The target is a bacterial DNA alkylation repair enzyme.

Target sequence: MGFFANSKHGLAKAFEWSKHENEFIKRAGFVIMAAYGFADKAAGNEVFEQFFPVIEREANDDRIYVKKAVNWTLRNVGKRNVDLKKRAIVVAKRILAINSKSAKWIAKNAINELEKPDVNILNYPRNIYKPALLRVNR

Starting nanobody (VHH) sequence: QVQLQESGGGLVQPGGSLRLSCAASGDISNFLIQGWYRQSPGKQRELVATIFSSGSTNHVYSVKGRFTISRENAKNAWYLQMNSLKPEDTGVYYCHALSYDLRGSWGQGTQVTVSS

This is the structural model for those sequences.
Amino acid sequence: MGFFANSKHGLAKAFEWSKHENEFIKRAGFVIMAAYGFADKAAGNEVFEQFFPVIEREANDDRIYVKKAVNWTLRNVGKRNVDLKKRAIVVAKRILAINSKSAKWIAKNAINELEKPDVNILNYPRNIYKPALLRVNR
Amino acid sequence: QVQLQESGGGLVQPGGSLRLSCAASGDISNFLIQGWYRQSPGKQRELVATIFSSGSTNHVYSVKGRFTISRENAKNAWYLQMNSLKPEDTGVYYCHALSYDLRGSWGQGTQVTVSS
Repeated sequence: MGFFANSKHGLAKAFEWSKHENEFIKRAGFVIMAAYGFADKAAGNEVFEQFFPVIEREANDDRIYVKKAVNWTLRNVGKRNVDLKKRAIVVAKRILAINSKSAKWIAKNAINELEKPDVNILNYPRNIYKPALLRVNR
Repeated sequence: QVQLQESGGGLVQPGGSLRLSCAASGDISNFLIQGWYRQSPGKQRELVATIFSSGSTNHVYSVKGRFTISRENAKNAWYLQMNSLKPEDTGVYYCHALSYDLRGSWGQGTQVTVSS
């Protein structure tokens, strides 16, 4: 029994909650999205591309638990694979231009992590993003 | 295995309007989201707008206020009303549906060209 079969409405609920006025309900929506970004091993990029406009929409929410959850979601999606990393950096640069302290913090924090040469890229889904074979130095 | 078919594309002048339709071959109640993507020449396909199973919608910044996604569940269809079209909106537009098991279905695409 797969994760999505047991929680088939979980991501739908997370998207719904991401618009909620209550700080902790909105946080919970983004926490669920961040968990999908980290834990799902099989979903294609089109799933996580849906997260970017939601992240950008809420980036100007200054409430601390929302701001941190929004940032966490962006970083987790950006660490899935090289293509989502590139897109997350583009999104972060757009967020950086928003006239908001939370947006600037979210963007700078995400860019700082994602642009590190040693950023831990998960390479999900692995039937597409297989790590290159390590070349043994001879 | 639901099949999706777009219609409503064409050539239009800047400032003009088009309405894209996506018809699904089956019941769309098994989808988490329906959406529209576009692909400009030489660029990657990008999200344009989404409608969620709850009925809430989301639009990317570049089209907000100009494009509107809508859905008719009874007709197994969703739409993109595109107003105030600009040359940068030129591209192939694809409808997309994502099931609750996170598997996507794509239409074949319809060309939208915004040129004087």

All structures and outcomes here are computed predictions, not laboratory measurements of binding.

The first candidate, Ser56Asp in the binder's CDR2, is far superior to the starting design by the score. Ser56 only grazes target Lys19, whereas Asp56 forms a salt bridge with it, and the binder's framework Gln44 gains a hydrogen bond to target Asp83. Pairing a carboxylate with the lysine's positive charge probably drives the gain. The edit is carried forward.

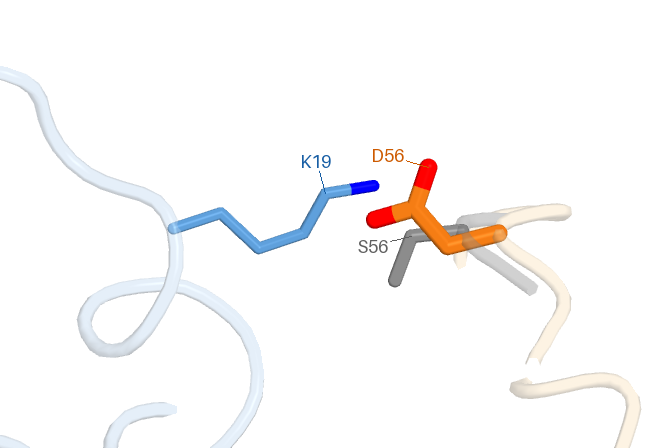
Ser56Asp beside target Lys19, with the old side chain in gray, the new one in orange and the target residue in blue. The close-ups each come from a single predicted structure, whose polar contacts are dashed; the discussion ignores those that don't recur across predictions.

Asp56Ser/Tyr100Asp is far less likely to bind, by the model, than the best design so far. It replaces both the salt-bridge partner of target Lys19 and the CDR3 ring that lies against target His9, and no reliable binding geometry emerges. Reverting position 56 probably costs much by itself, so the share due to Asp100 is uncertain.

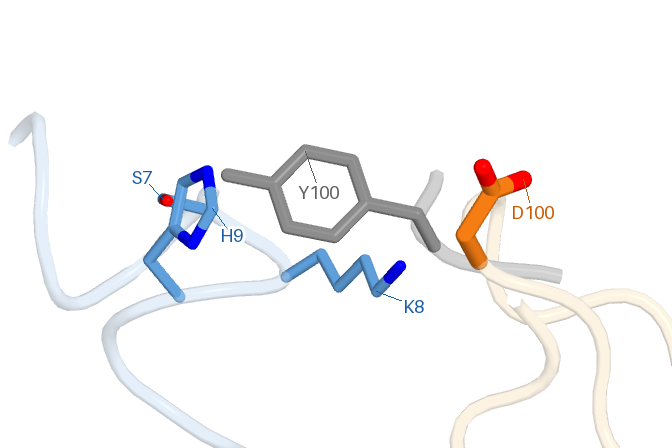
Tyr100Asp with target Ser7, Lys8 and His9.

Phe52Lys/Tyr100Phe is computed to be strongly unfavorable. Before the edits, CDR2 Phe52 rests on target Phe15 and Tyr100 on target His9; afterward, the binder cannot be placed with confidence. Putting a charge against an aromatic ring seems more disruptive than removing a hydroxyl, but neither edit is tested alone.

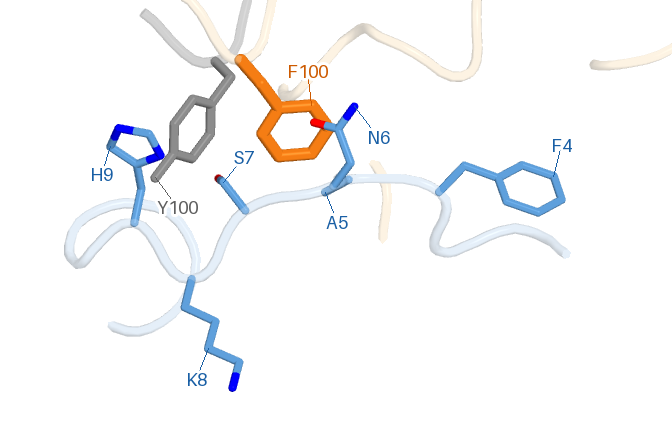
Tyr100Phe, overlaid on the earlier design's pose, with target residues Phe4 through His9.

With Leu98Ala in CDR3, the candidate is far inferior by the score. Leu98 packs against target Val47, which the short alanine hardly reaches. Binder Leu102 picks up a contact with target Ala43, but this apparently cannot make up for the lost hydrophobic packing.

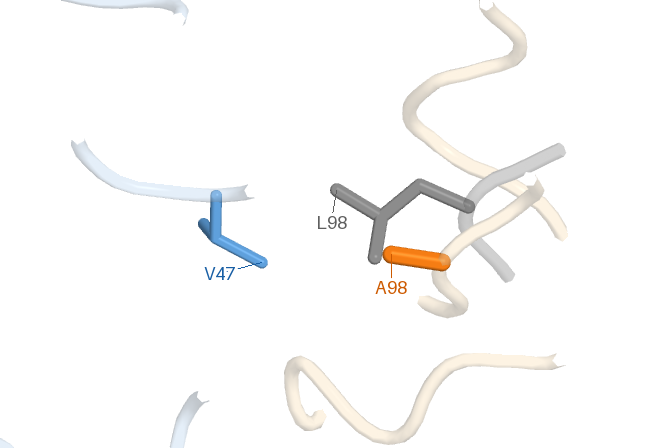
Leu98Ala with target Val47.

Ser29Leu, in CDR1, is computed to be unfavorable. Neither serine nor leucine holds a steady contact with the target, and binder Ile33 gains packing against target Phe15. These contacts do not explain the decline.

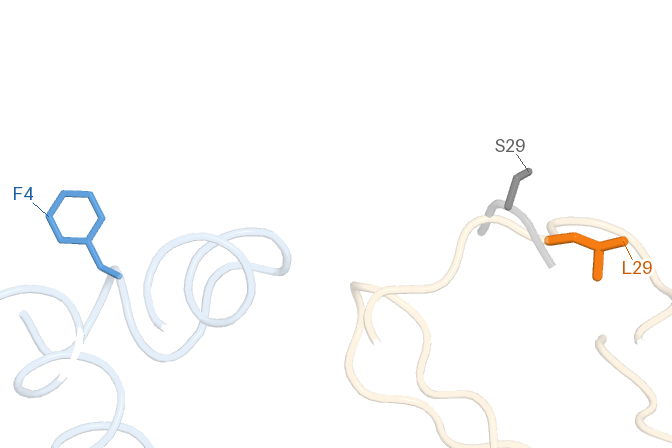
Ser29Leu with target Phe4.

Ser54Ala in CDR2 leaves the score essentially unchanged. Neither side chain engages the target consistently, which may be why the swap is tolerated, although binder Gln44 loses its hydrogen bond to target Asp83. The edit is not kept, and the best design so far still carries only Ser56Asp.

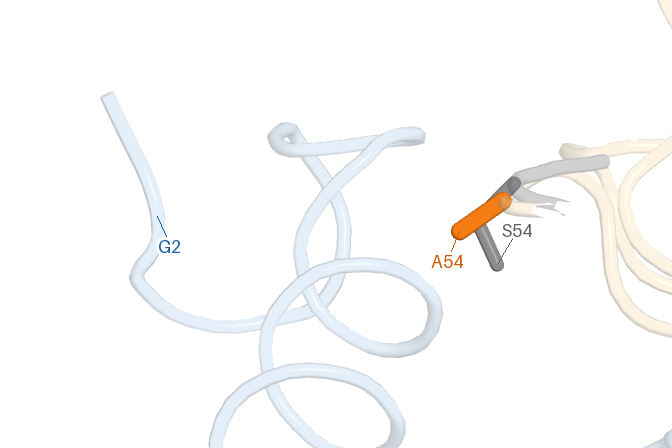
Ser54Ala with target Gly2.

By the model, Phe52Leu makes the nanobody less likely to bind. Leucine still touches target Phe15, and binder Ile33 now does too, but the hydrogen bond from binder Thr50 to target Gln50 disappears. The flat aromatic ring may fit Phe15 better than a branched side chain does, and may also help keep the neighboring contacts aligned.

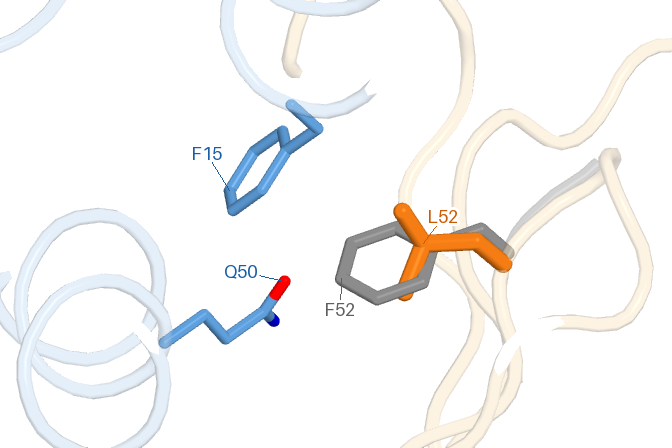
Phe52Leu with target Phe15 and Gln50.

The CDR1 pair Ser29Phe/Asn30Leu is far inferior by the score. Neither original residue has a lasting target contact, yet the candidate has no dependable predicted pose. Bulky hydrophobic groups might alter the loop's shape, but the contacts offer no explanation and the two effects cannot be separated.

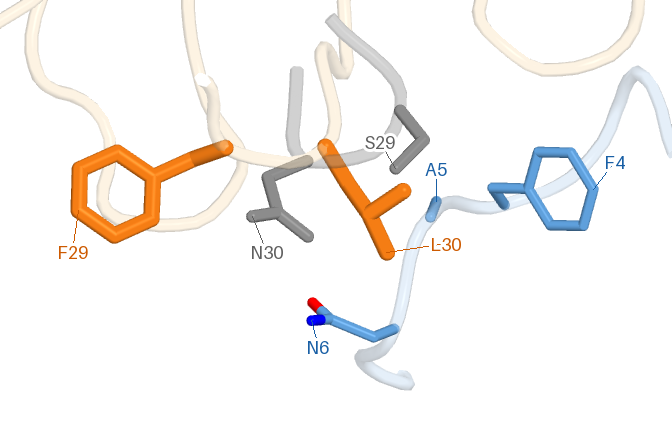
Ser29Phe/Asn30Leu, overlaid on the earlier design's pose, with target Phe4, Ala5 and Asn6.

Tyr100Glu/Leu102Val, both in CDR3, is computed to be unfavorable. The tyrosine's packing against target His9 gives way to a glancing contact between glutamate and target Lys8, with no salt bridge. Position 102 shifts from target Tyr36 to target Leu11 and Val47, while binder Ile33 gains contact with target Phe15. Either the lost ring or the shorter residue at 102 could be responsible.

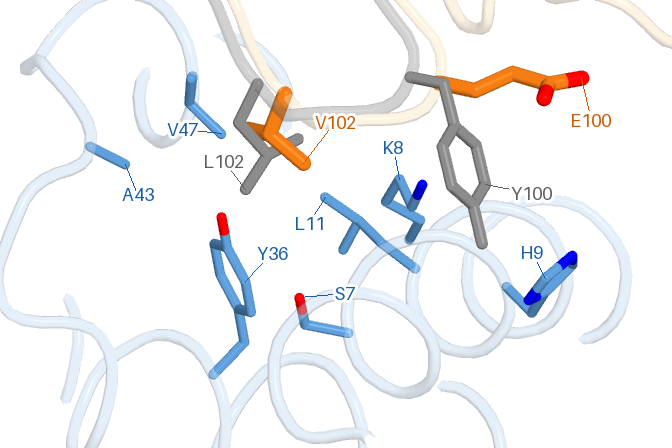
Tyr100Glu/Leu102Val with target residues including Lys8, His9, Leu11, Tyr36 and Val47.

A candidate carrying Thr50Ile/Gly55Glu in CDR2 is far less likely to bind, by the model. Binder Thr50 both packs against and hydrogen-bonds to target Gln50, while isoleucine, lacking a hydroxyl, keeps only the packing. Position 55 has no stable target contact in either form, and binder Ile33 again reaches target Phe15. The lost hydrogen bond is a plausible cause, but so is replacing a flexible loop glycine with a charged residue.

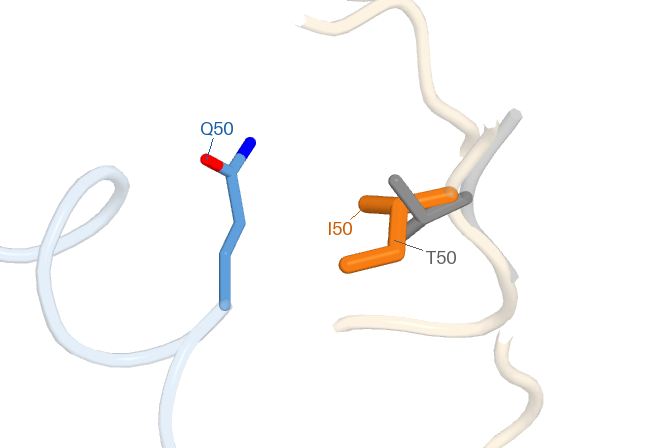
Thr50Ile with target Gln50.

Asp56Gly is far inferior by the score. Glycine has no side chain to offer target Lys19, so the salt bridge vanishes, and the binder's framework Tyr37 also stops packing against target Glu46. New contacts from binder Leu32 and Ile33 to target Phe15, and from binder Leu102 to target Leu11, do not compensate. This supports the inference that the charge pair matters.

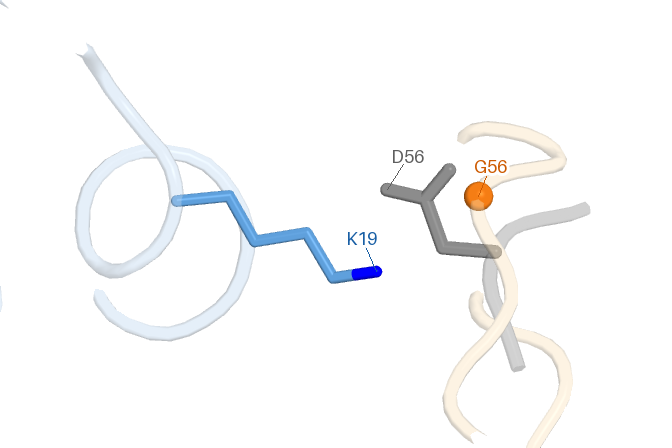
Asp56Gly with target Lys19.

His96Lys, at the start of CDR3, is computed to be strongly unfavorable. Histidine only brushes target Glu46, whereas lysine packs against it and forms a salt bridge. The contacts look improved and so do not account for the result. An added salt bridge evidently does not guarantee a better prediction.

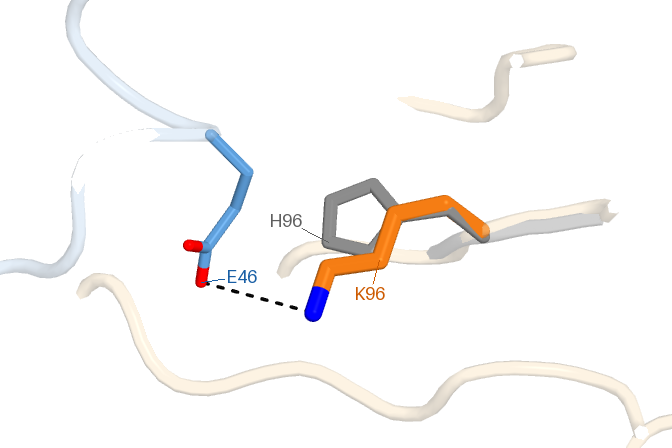
His96Lys with target Glu46.

Gly104Ser in CDR3 makes the nanobody more likely to bind, by the model. Glycine has no steady contact, while serine sits against target Glu46 and hydrogen-bonds to it. A small, neutral hydrogen-bond donor suits an acidic neighbor, which probably explains the gain. Ser104 joins Asp56 in the best design so far.

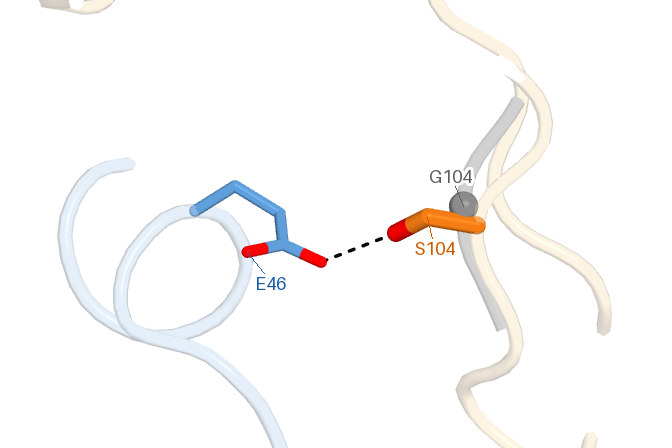
Gly104Ser with target Glu46.

Against that design, Leu98Gly is far inferior by the score. The side chain that covers target Val47 is removed entirely, and the prediction no longer settles on a trustworthy complex. Together with the alanine result, this suggests that position 98 needs hydrophobic bulk, although glycine may also loosen the backbone.

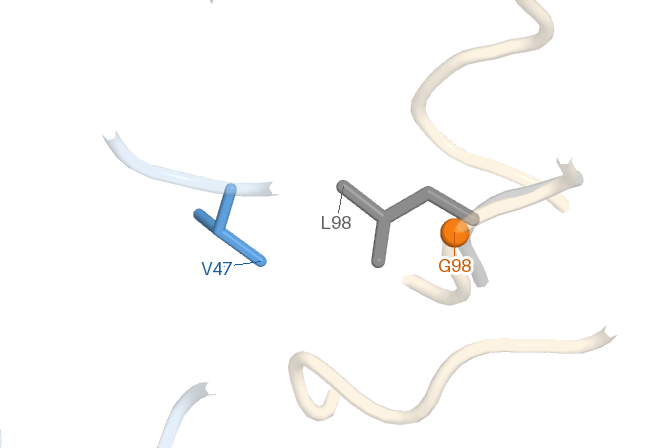
Leu98Gly with target Val47.

Thr50Glu is computed to be highly unfavorable. Threonine provides packing and a hydrogen bond at target Gln50, whereas with glutamate the binder's placement is uncertain. A longer, charged side chain may be hard to accommodate where the compact threonine fits.

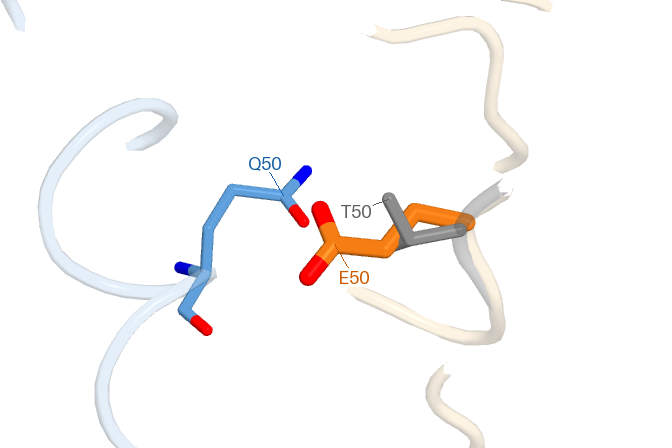
Thr50Glu, overlaid on the earlier design's pose, with target Gln50.

By the model, Ser104Asp leaves the candidate far less likely to bind. The serine that hydrogen-bonds to target Glu46 becomes a carboxylate, and no convincing pose is found. Repulsion between the two negative charges is the likely reason.

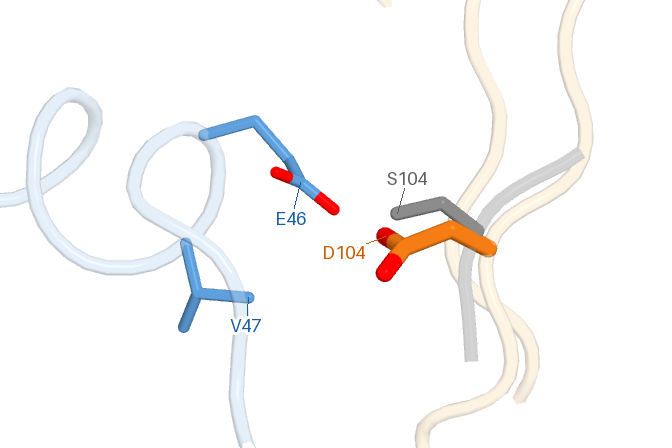
Ser104Asp, overlaid on the earlier design's pose, with target Glu46 and Val47.

The CDR1 pair Asn30Arg/Ile33Thr is superior by the score. Thr33 preserves the isoleucine's packing against target Gln50 and adds a hydrogen bond to it, while binder Thr50 loses its own hydrogen bond to that residue. Position 30 has no consistent target contact before or after. Thr33 may be the better-placed polar partner for the glutamine, but a contribution from Arg30 cannot be excluded. Both edits are carried forward.

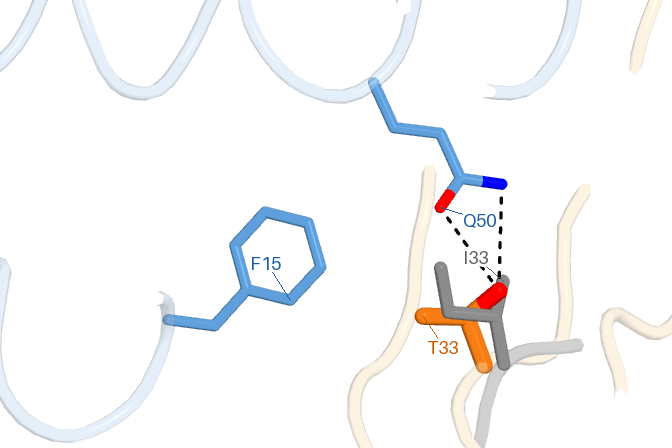
Ile33Thr with target Phe15 and Gln50.

Ser104Ala is computed to be strongly unfavorable relative to the updated best design so far. Alanine cannot make the serine's hydrogen bond and scarcely meets target Glu46. Packing is also lost between binder Leu32 and target Phe15, binder Thr50 and target Gln50, and binder Tyr100 and target Ala12. Since serine outperforms glycine, aspartate and alanine here, its neutral hydroxyl appears to be the useful feature.

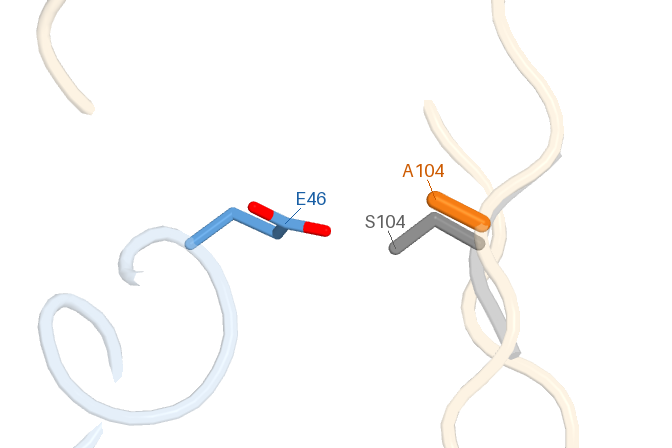
Ser104Ala with target Glu46.

The best design overall carries Asn30Arg/Ile33Thr/Ser56Asp/Gly104Ser. It is far superior to the starting design by the score, and its interface is predicted with confidence.

Final nanobody sequence: QVQLQESGGGLVQPGGSLRLSCAASGDISRFLTQGWYRQSPGKQRELVATIFSSGDTNHVYSVKGRFTISRENAKNAWYLQMNSLKPEDTGVYYCHALSYDLRSSWGQGTQVTVSS

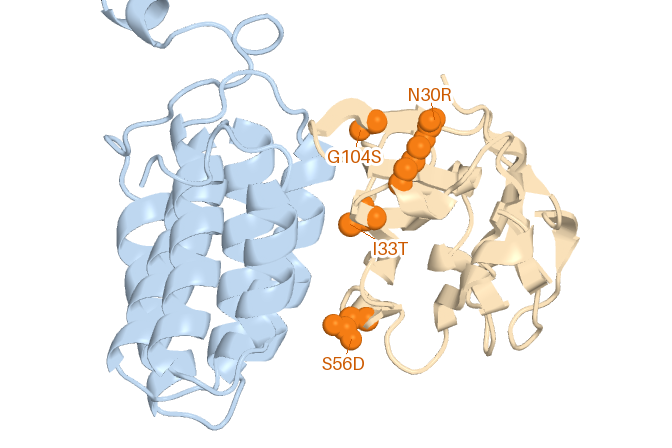
The whole final complex, with the target in pale blue, the binder in pale orange and the side chains that differ from the start as orange spheres.

Against this target, the predictions favor a binder that combines hydrophobic packing with well-placed polar partners. The clearest preferences, each supported by single edits, are aspartate at 56 to pair with target Lys19, serine at 104 to hydrogen-bond to target Glu46, a hydrophobic side chain as large as leucine at 98 against target Val47, and an aromatic ring at 52 against target Phe15. Target Gln50 appears to suit compact, neutral polar residues such as Thr33 and Thr50, although the evidence for Thr33 comes paired with Arg30. Binder Tyr100, against target Lys8, His9 and Ala12, and binder Leu102, against target Tyr36 and Val47, also seem worth keeping, but they are changed only in combined edits.

The rest of the modelled interface is untested by editing. Binder Leu32 covers target Leu11, Ala12 and Phe15, and binder Asn58 meets target Pro53 and Arg57. The framework contributes broadly: Tyr37 hydrogen-bonds to target Gln50 and the Glu46 backbone, Gln44 to target Asp83, and the Arg45 backbone to target Arg87. Framework Leu47 lies across target Glu49, Gln50 and Pro53, Tyr61 against target Arg94, and Trp106 against target Glu46.

The predictions disfavor shrinking binder Leu98, replacing the ring at 52, or removing the charge at 56 or the hydroxyl at 104. They also disfavor acidic residues at 50 or 104, lysine in place of His96 despite its salt bridge, and bulky hydrophobic residues at 29. The changes they favor preserve the existing packing while adding a short polar side chain matched to its neighbor on the target.